Our target is a DUF3846 domain-containing protein from Actinomycetes. The site spans helices, strands and loops, mixing hydrophobic patches with charged side chains, many of them acidic.

Here is the target sequence: MVRGIVIPAAGEEPLEERDFAELEDYQSAVGGWIEAVDIPSIGVTVYVNEEGLLRQLSFNSRATFLWWHEVPEVRQKAMLVGDAVVVGLPDRRDESTDVPLDIADRFTKRADWRVEIRRLGDSEWYGDDTTYRDYFEALVWAMITVSRWEVVDAARITSANPNQDVTC

Our binder, a nanobody numbered sequentially along its chain, starts as: EVQLVESGGGLVQPGGSLRLSCAASGFNFEFSRMSWVRQAPGKGLEWVATIWPITNATDYVDSVKGRFTISRDNAKKSLYLQMNSLRAEDTAVYYCAKHNLPPHDFRYRGQGTLVTVSS

Modelled complex:
Amino acid sequence: MVRGIVIPAAGEEPLEERDFAELEDYQSAVGGWIEAVDIPSIGVTVYVNEEGLLRQLSFNSRATFLWWHEVPEVRQKAMLVGDAVVVGLPDRRDESTDVPLDIADRFTKRADWRVEIRRLGDSEWYGDDTTYRDYFEALVWAMITVSRWEVVDAARITSANPNQDVTC
Amino acid sequence: EVQLVESGGGLVQPGGSLRLSCAASGFNFEFSRMSWVRQAPGKGLEWVATIWPITNATDYVDSVKGRFTISRDNAKKSLYLQMNSLRAEDTAVYYCAKHNLPPHDFRYRGQGTLVTVSS
């Protein structure tokens, strides 16, 4: 039994915590055979429909921007489509694991999130007092900013609690 | 279409070494988790090693730690397994796998390459 989070492709649909016992549960959630996308920086694996592009499933902005934010090497080179499932990375014995509790809380609980940016060649982070209650709202603004401005090297998402800071 | 082709197997004496190779195509290799799995005669599939994308971190089954080394070359879209200090119990067909759902969903694997360790 593995605890995970479903990120629906429809941006207005809320994230859903769900238990996964067997392969069929993952397949049912994504609507077909699964493909794994690992995001080691936050200790998770994202499963999506392996035929999502072929089947023209809807763009999943939350899952895609999460992937781009945490793995900048894939930014604008690949995208995630259809409903997505987030669980923990496999452990050292190749066993599935629960989504980390701090990540589940980050994605599902309200907090005050700030977006900060860094310019190319600069060590300083710039931001203002604007806050976002939803982590994915902050994430979307972070990824838009990085994508629109070539001088912007990175973005990070920080909270009132410093232990929840997220760096791109 | 995912294609995986293993090579480099053969007959080797205990204590010897072999290097397995896997040519990959039909998917985004550099961002994929890749594994080696093996199947001894009359046995099920056993996970051997995984190499993670981006970080290139590695994990091994306990029985091969310190003896086997998994590596990758993203430019050549190739996966490797260096096997040293081989033992009779390492005799198996070795498969390169595009890893999906743990613990043992290795649906995408090649035809395999036979490694025989015999005194």

All structures and binding effects here are computed predictions, so experiments might tell a different story. Each round makes swaps in the parent sequence, the best design so far, and only an improvement replaces it.

If you swap Phe31 to Lys and Trp52 to His, predicted binding goes down. The original rings rest against the target's Glu73 and Val74, and its Asp38, Leu89 and Pro90, respectively. The variant has no reliable pose, so lost hydrophobic contact is only a possible cause.

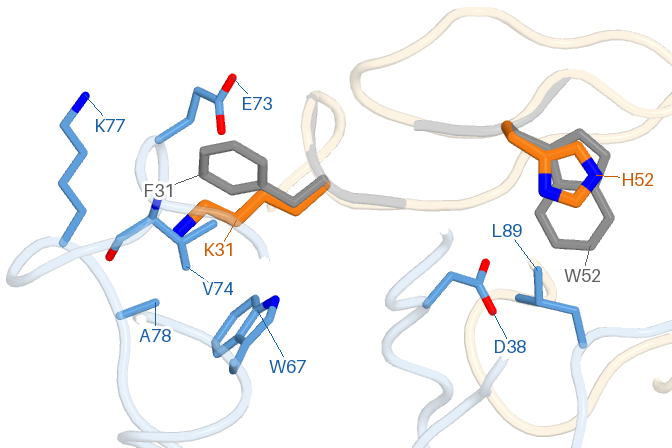
Phe31 to Lys and Trp52 to His on the parent's pose, with old side chains gray, new ones orange, and target residues, including Val74 and Leu89, blue. Here and below, any dashes link polar atoms that lie close in one sampled model; a bond that most other predictions lack is treated as absent in the text.

For the Ile54 to Thr variant, we'd expect binding on par with the parent sequence's. Isoleucine leans on the target's Val71, while threonine only grazes it, suggesting that this contact contributes little. We keep Ile54.

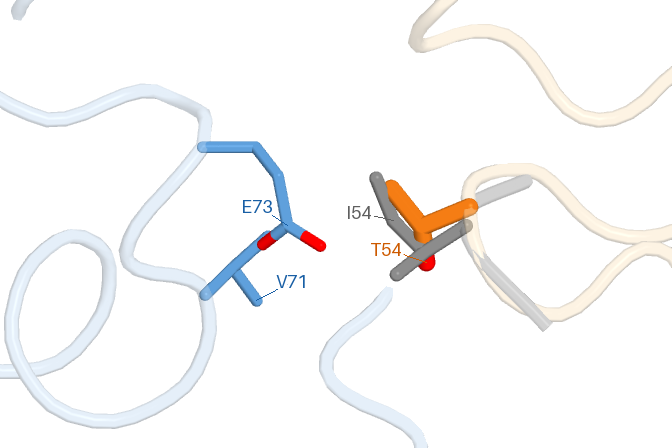
Ile54 to Thr beside target Val71 and Glu73.

Swapping Pro102 to Val and Asp105 to Arg appears to impair modelled binding. Pro102 lies against the target's Pro90, Asp94 and Glu95, its backbone hydrogen-bonding to Ser96, while our Asp105 hardly reaches target Leu23. The variant cannot be placed confidently; perhaps proline's rigidity helps shape CDR3.

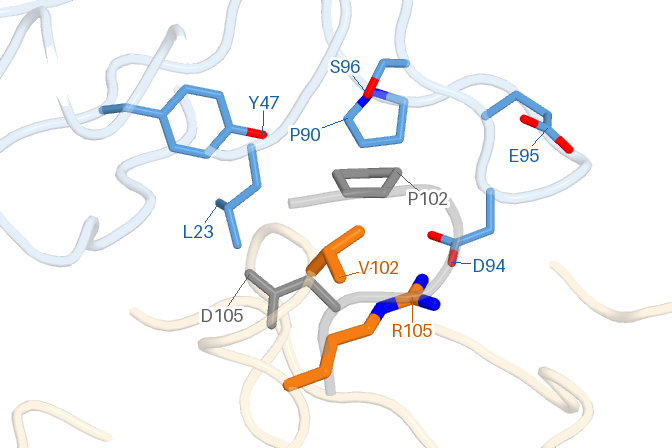
Pro102 to Val and Asp105 to Arg on the parent's pose, near target Leu23 and Asp94.

With Arg33 to Lys, Thr55 to His, Asn100 to Ser and Leu101 to Trp, the binder is predicted to hold less tightly. Arg33's salt bridge to target Asp38 is at stake, as is Leu101's fit against target Leu23, Tyr26 and Tyr47. No dependable pose emerges, and we cannot single out a swap.

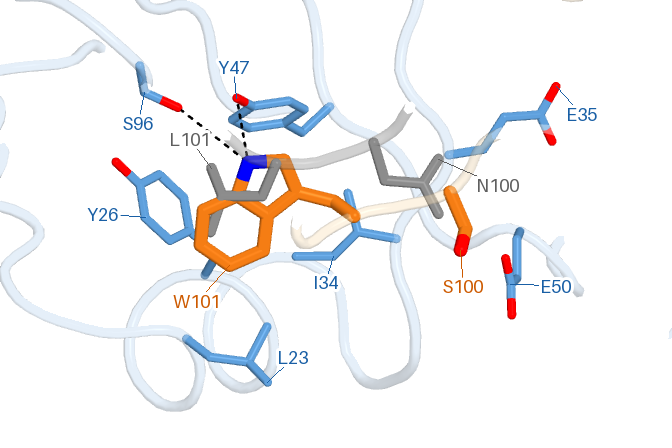
Leu101 to Trp and Asn100 to Ser near target Leu23, Tyr26 and Tyr47.

Swap Ile54 to Asn and Pro102 to Asn, and computed binding drops. Polar amides replace the side chains touching target Val71 and Pro90, leaving the pose uncertain. Since position 54 tolerates threonine, suspicion falls on losing proline, though this round doesn't isolate it.

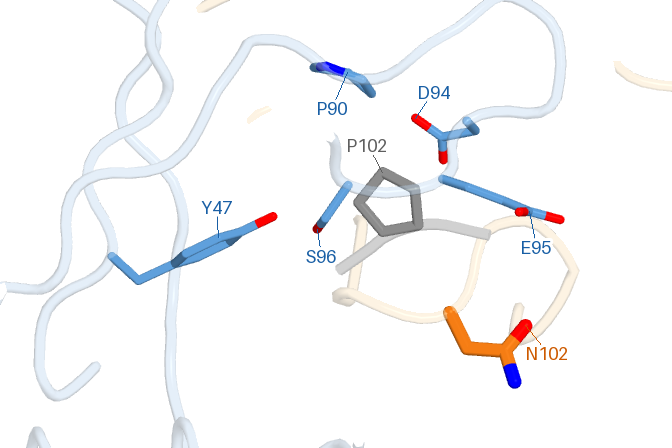
Pro102 to Asn near target Pro90, Asp94 and Glu95.

For Leu101 to Asp with His104 to Arg, we'd expect stronger binding. Asp101 keeps leucine's contact with target Leu23 but gives up Tyr26 and Tyr47. Where His104 had no steady partner, Arg104 forms a salt bridge with target Asp94 and hydrogen-bonds to the backbone of target Arg92. That charge pairing plausibly helps, and both swaps enter the parent sequence.

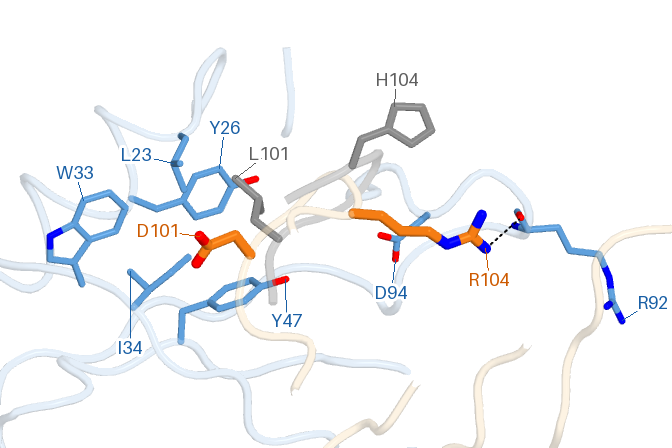
Leu101 to Asp and His104 to Arg with target Leu23, Arg92 and Asp94.

Arg33 to Gly appears to impair modelled binding severely. Arginine pairs with the target's Asp38, hydrogen-bonds to its Thr45 and rests on its Pro90. Glycine has no side chain for those jobs, and no convincing pose remains.

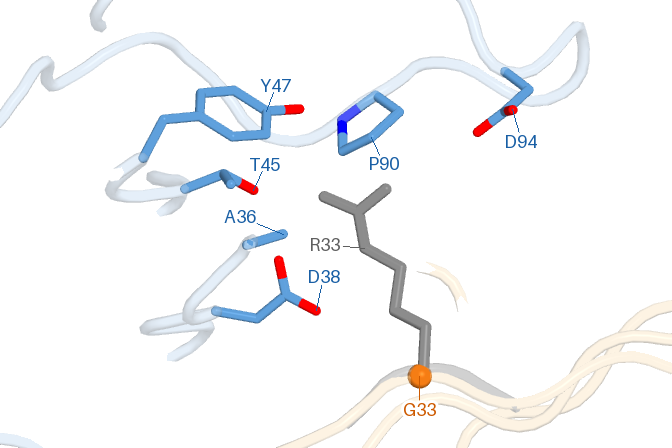
Arg33 to Gly on the parent's pose, near target Asp38, Thr45 and Pro90.

Taken alone, Trp52 to Tyr is predicted to make binding far tighter. Both rings touch target Asp38 and Pro90, so local contacts don't explain the gain. Elsewhere, our Asn100 picks up a backbone hydrogen bond with target Ala36, which may contribute. Tyr52 carries forward.

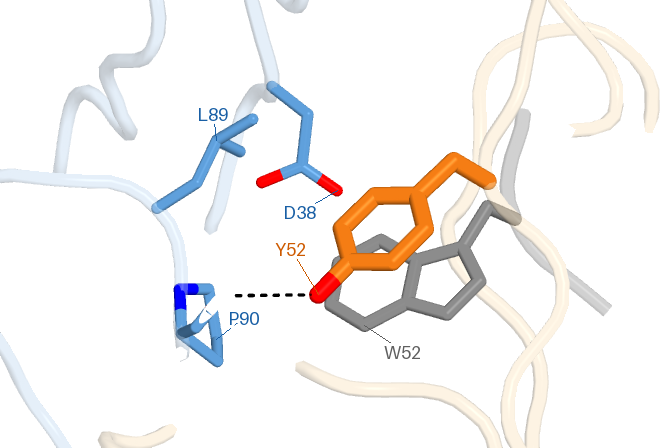
Trp52 to Tyr beside target Asp38, Leu89 and Pro90.

If you swap Phe31 to Lys and Pro103 to Asn, predicted binding falls sharply. Lysine loses the ring's contact with target Val74. Asparagine trades proline's packing along target Pro90 and Asp94 through Ser96 for a hydrogen bond to that serine's backbone. The binder shifts, perhaps because both footholds loosen.

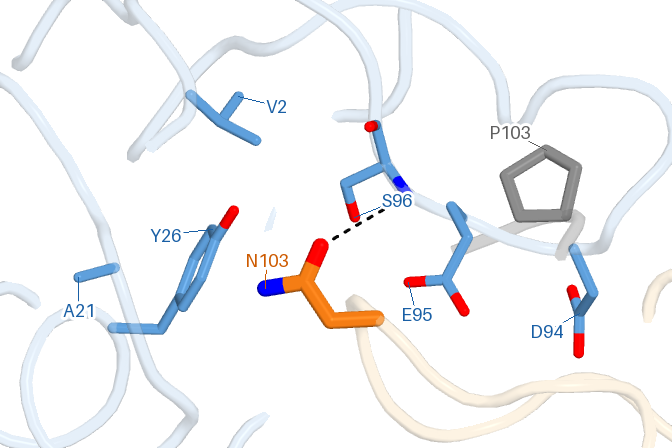
Pro103 to Asn, with the old binder laid onto the new pose, near target Asp94, Glu95 and Ser96.

For Ile54 to Tyr with Pro102 to Leu, we'd expect stronger binding than the parent sequence's. Tyr54 retains the target's Val71 and Glu73, reaches its Pro40 and Val74, and hydrogen-bonds to its Trp67. Our Pro102 by now sits against target Leu23, Tyr26, Ile34 and Tyr47, and leucine keeps those partners. The contacts point toward tyrosine's larger ring and hydroxyl, but the swaps come together, and we keep both.

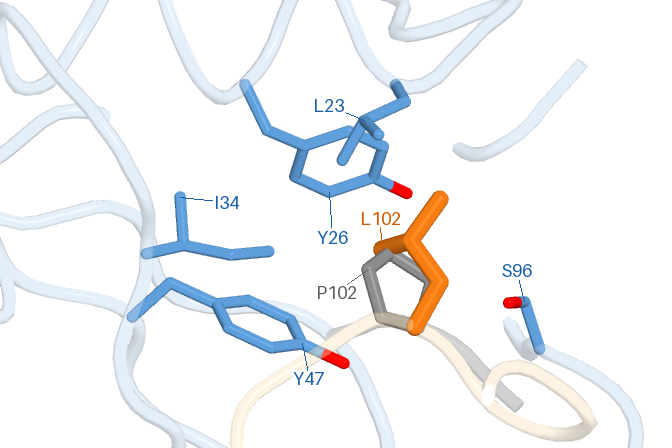
Pro102 to Leu among target Leu23, Tyr26, Ile34 and Tyr47.

Pro103 to Gly appears to weaken computed binding greatly. Proline lines the target loop at Pro90 and Asp94 through Ser96, whereas glycine finds no lasting contact. In this parent sequence, lost packing and added flexibility probably both cost something.

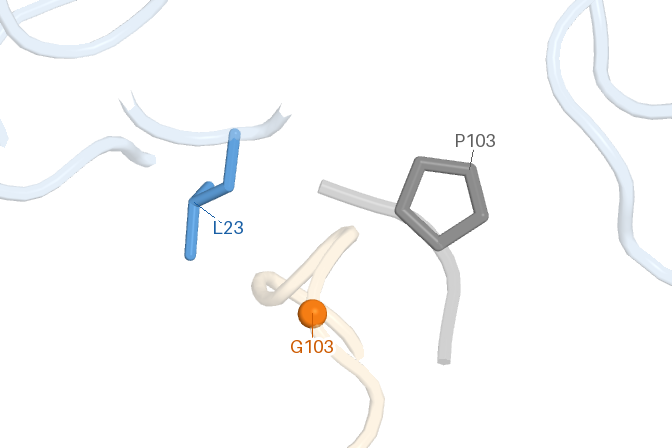
Pro103 to Gly, with the old binder laid onto the new pose and target Leu23 drawn.

On its own, Leu102 to Lys is predicted to loosen binding considerably. Lysine still touches target Leu23 and Tyr26 but loses Ile34 and Tyr47. A charged tip seems poorly suited to this largely hydrophobic patch.

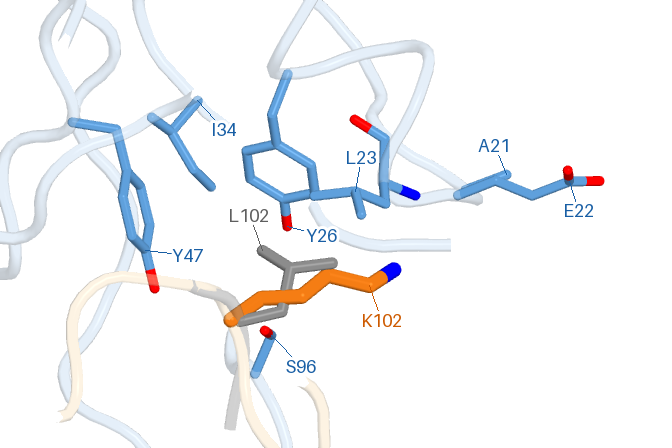
Leu102 to Lys near target Leu23, Tyr26, Ile34 and Tyr47.

If you combine Tyr52 to Trp, Leu102 to Pro, Pro103 to Gly and Phe106 to Tyr, predicted binding goes up. Trp52 keeps tyrosine's partners, and Pro102 holds target Tyr26 and Tyr47 while releasing Leu23 and Ile34. Gly103 exchanges proline's packing for a backbone-to-backbone hydrogen bond with target Asp94. Tyr106 also hydrogen-bonds to that aspartate, which phenylalanine, lacking a hydroxyl, only brushed.

Notice that Gly103 alone was costly. A neighbouring proline may restrain the loop enough to make glycine useful, though no swap is isolated here. All four join the parent sequence.

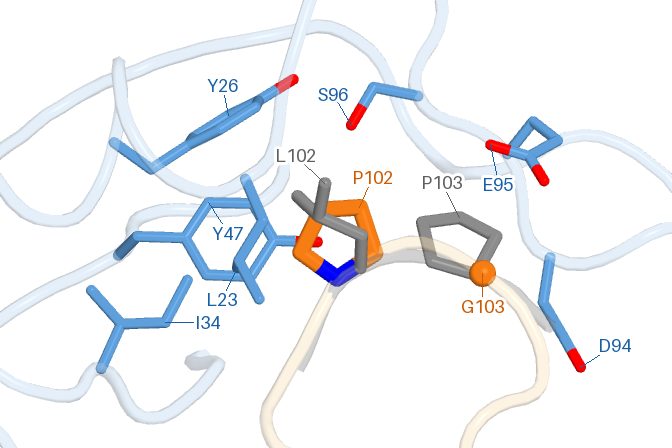
Leu102 to Pro and Pro103 to Gly with target Tyr26, Tyr47 and Asp94.

Arg33 to Ile appears to damage modelled binding badly, leaving no trustworthy pose. Isoleucine offers hydrophobic bulk but cannot replace the salt bridge to target Asp38, suggesting that this position needs charge and reach.

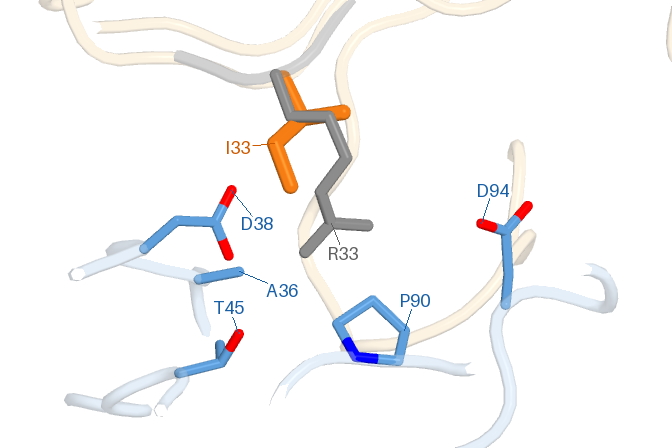
Arg33 to Ile on the parent's pose, near target Asp38 and Pro90.

Taken together, Lys98 to Arg and Arg107 to His are predicted to weaken binding. Arg98 turns a glancing contact with target Glu35 into a salt bridge. But Arg107 lay against the target's Trp33, paired with its Glu50 and hydrogen-bonded to its Ile34 backbone, while the shorter histidine merely skims Trp33. That loss seems to outweigh the gain.

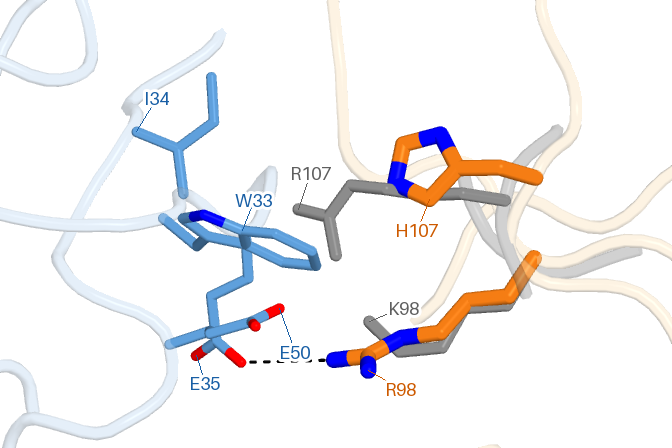
Lys98 to Arg and Arg107 to His near target Trp33, Glu35 and Glu50.

Swap Asp101 to His and Pro102 to Leu, and computed binding drops steeply. Position 101 leaves target Leu23 for Trp33 and Ile34, while Leu102 regains its earlier hydrophobic partners. Our Asn100 and Arg107 both lose hydrogen bonds to the Ile34 backbone. Histidine may be intruding there, or leucine may suit the loop less beside Gly103.

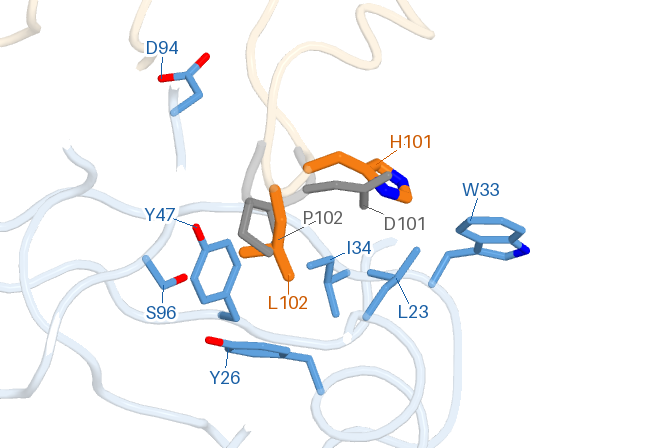
Asp101 to His and Pro102 to Leu near target Leu23, Trp33 and Ile34.

For Phe31 to His with Arg107 to His, we'd expect weaker binding. His31 keeps target Trp67 and Val74 but loses Lys77 and Ala78, and His107 again forfeits the salt bridge to target Glu50. Either smaller side chain could be responsible.

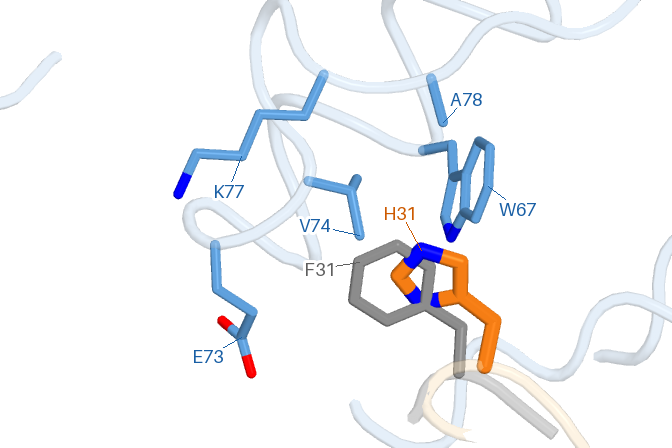
Phe31 to His beside target Trp67, Val74, Lys77 and Ala78.

Arg33 to Lys with Tyr54 to Leu appears to impair predicted binding severely. Lysine pairs with target Asp94 instead of Asp38, so charge alone doesn't seem to reproduce arginine's role. Leucine keeps only target Val71, losing tyrosine's hydrogen bonds to target Trp67 and the Asp38 backbone. Our Trp52 also comes away from its partners.

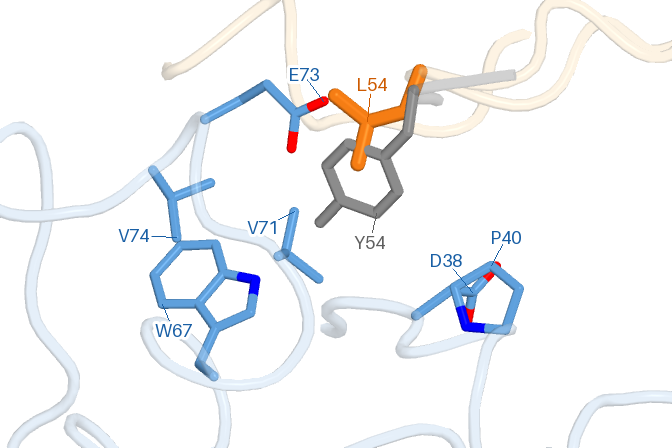
Tyr54 to Leu near target Asp38, Pro40, Trp67 and Val71.

The best design overall comes from round thirteen and is predicted to bind far more strongly than the start. Its net swaps are Ile54 to Tyr, Leu101 to Asp, Pro103 to Gly, His104 to Arg and Phe106 to Tyr.

Here is its sequence: EVQLVESGGGLVQPGGSLRLSCAASGFNFEFSRMSWVRQAPGKGLEWVATIWPYTNATDYVDSVKGRFTISRDNAKKSLYLQMNSLRAEDTAVYYCAKHNDPGRDYRYRGQGTLVTVSS

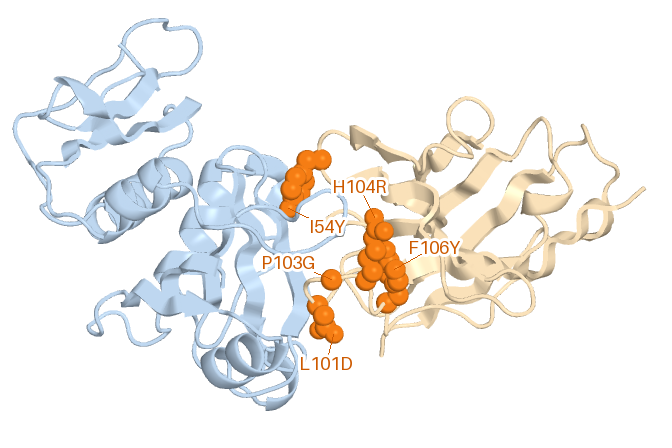
The whole final complex, with the target pale blue, the binder pale orange, and side chains that differ from the start as orange spheres.

So what does this target want? The predictions favor arginines at binder positions 33, 104 and 107, facing the target's Asp38, Asp94 and Glu50 respectively. They favor aromatic rings too: Phe31 against target Trp67 and Val74, tyrosine or tryptophan at 52 over target Pro90, and tyrosines at 54 and 106 that can hydrogen-bond. At 52, tyrosine wins the only direct comparison.

At the tip of CDR3, they favor a nonpolar residue at 102 against target Tyr26 and Tyr47, chosen together with 103, and every improved design keeps a proline at one or both. They argue against shortening Arg33 or Arg107, putting lysine on the hydrophobic patches, or leaving that tip without a proline.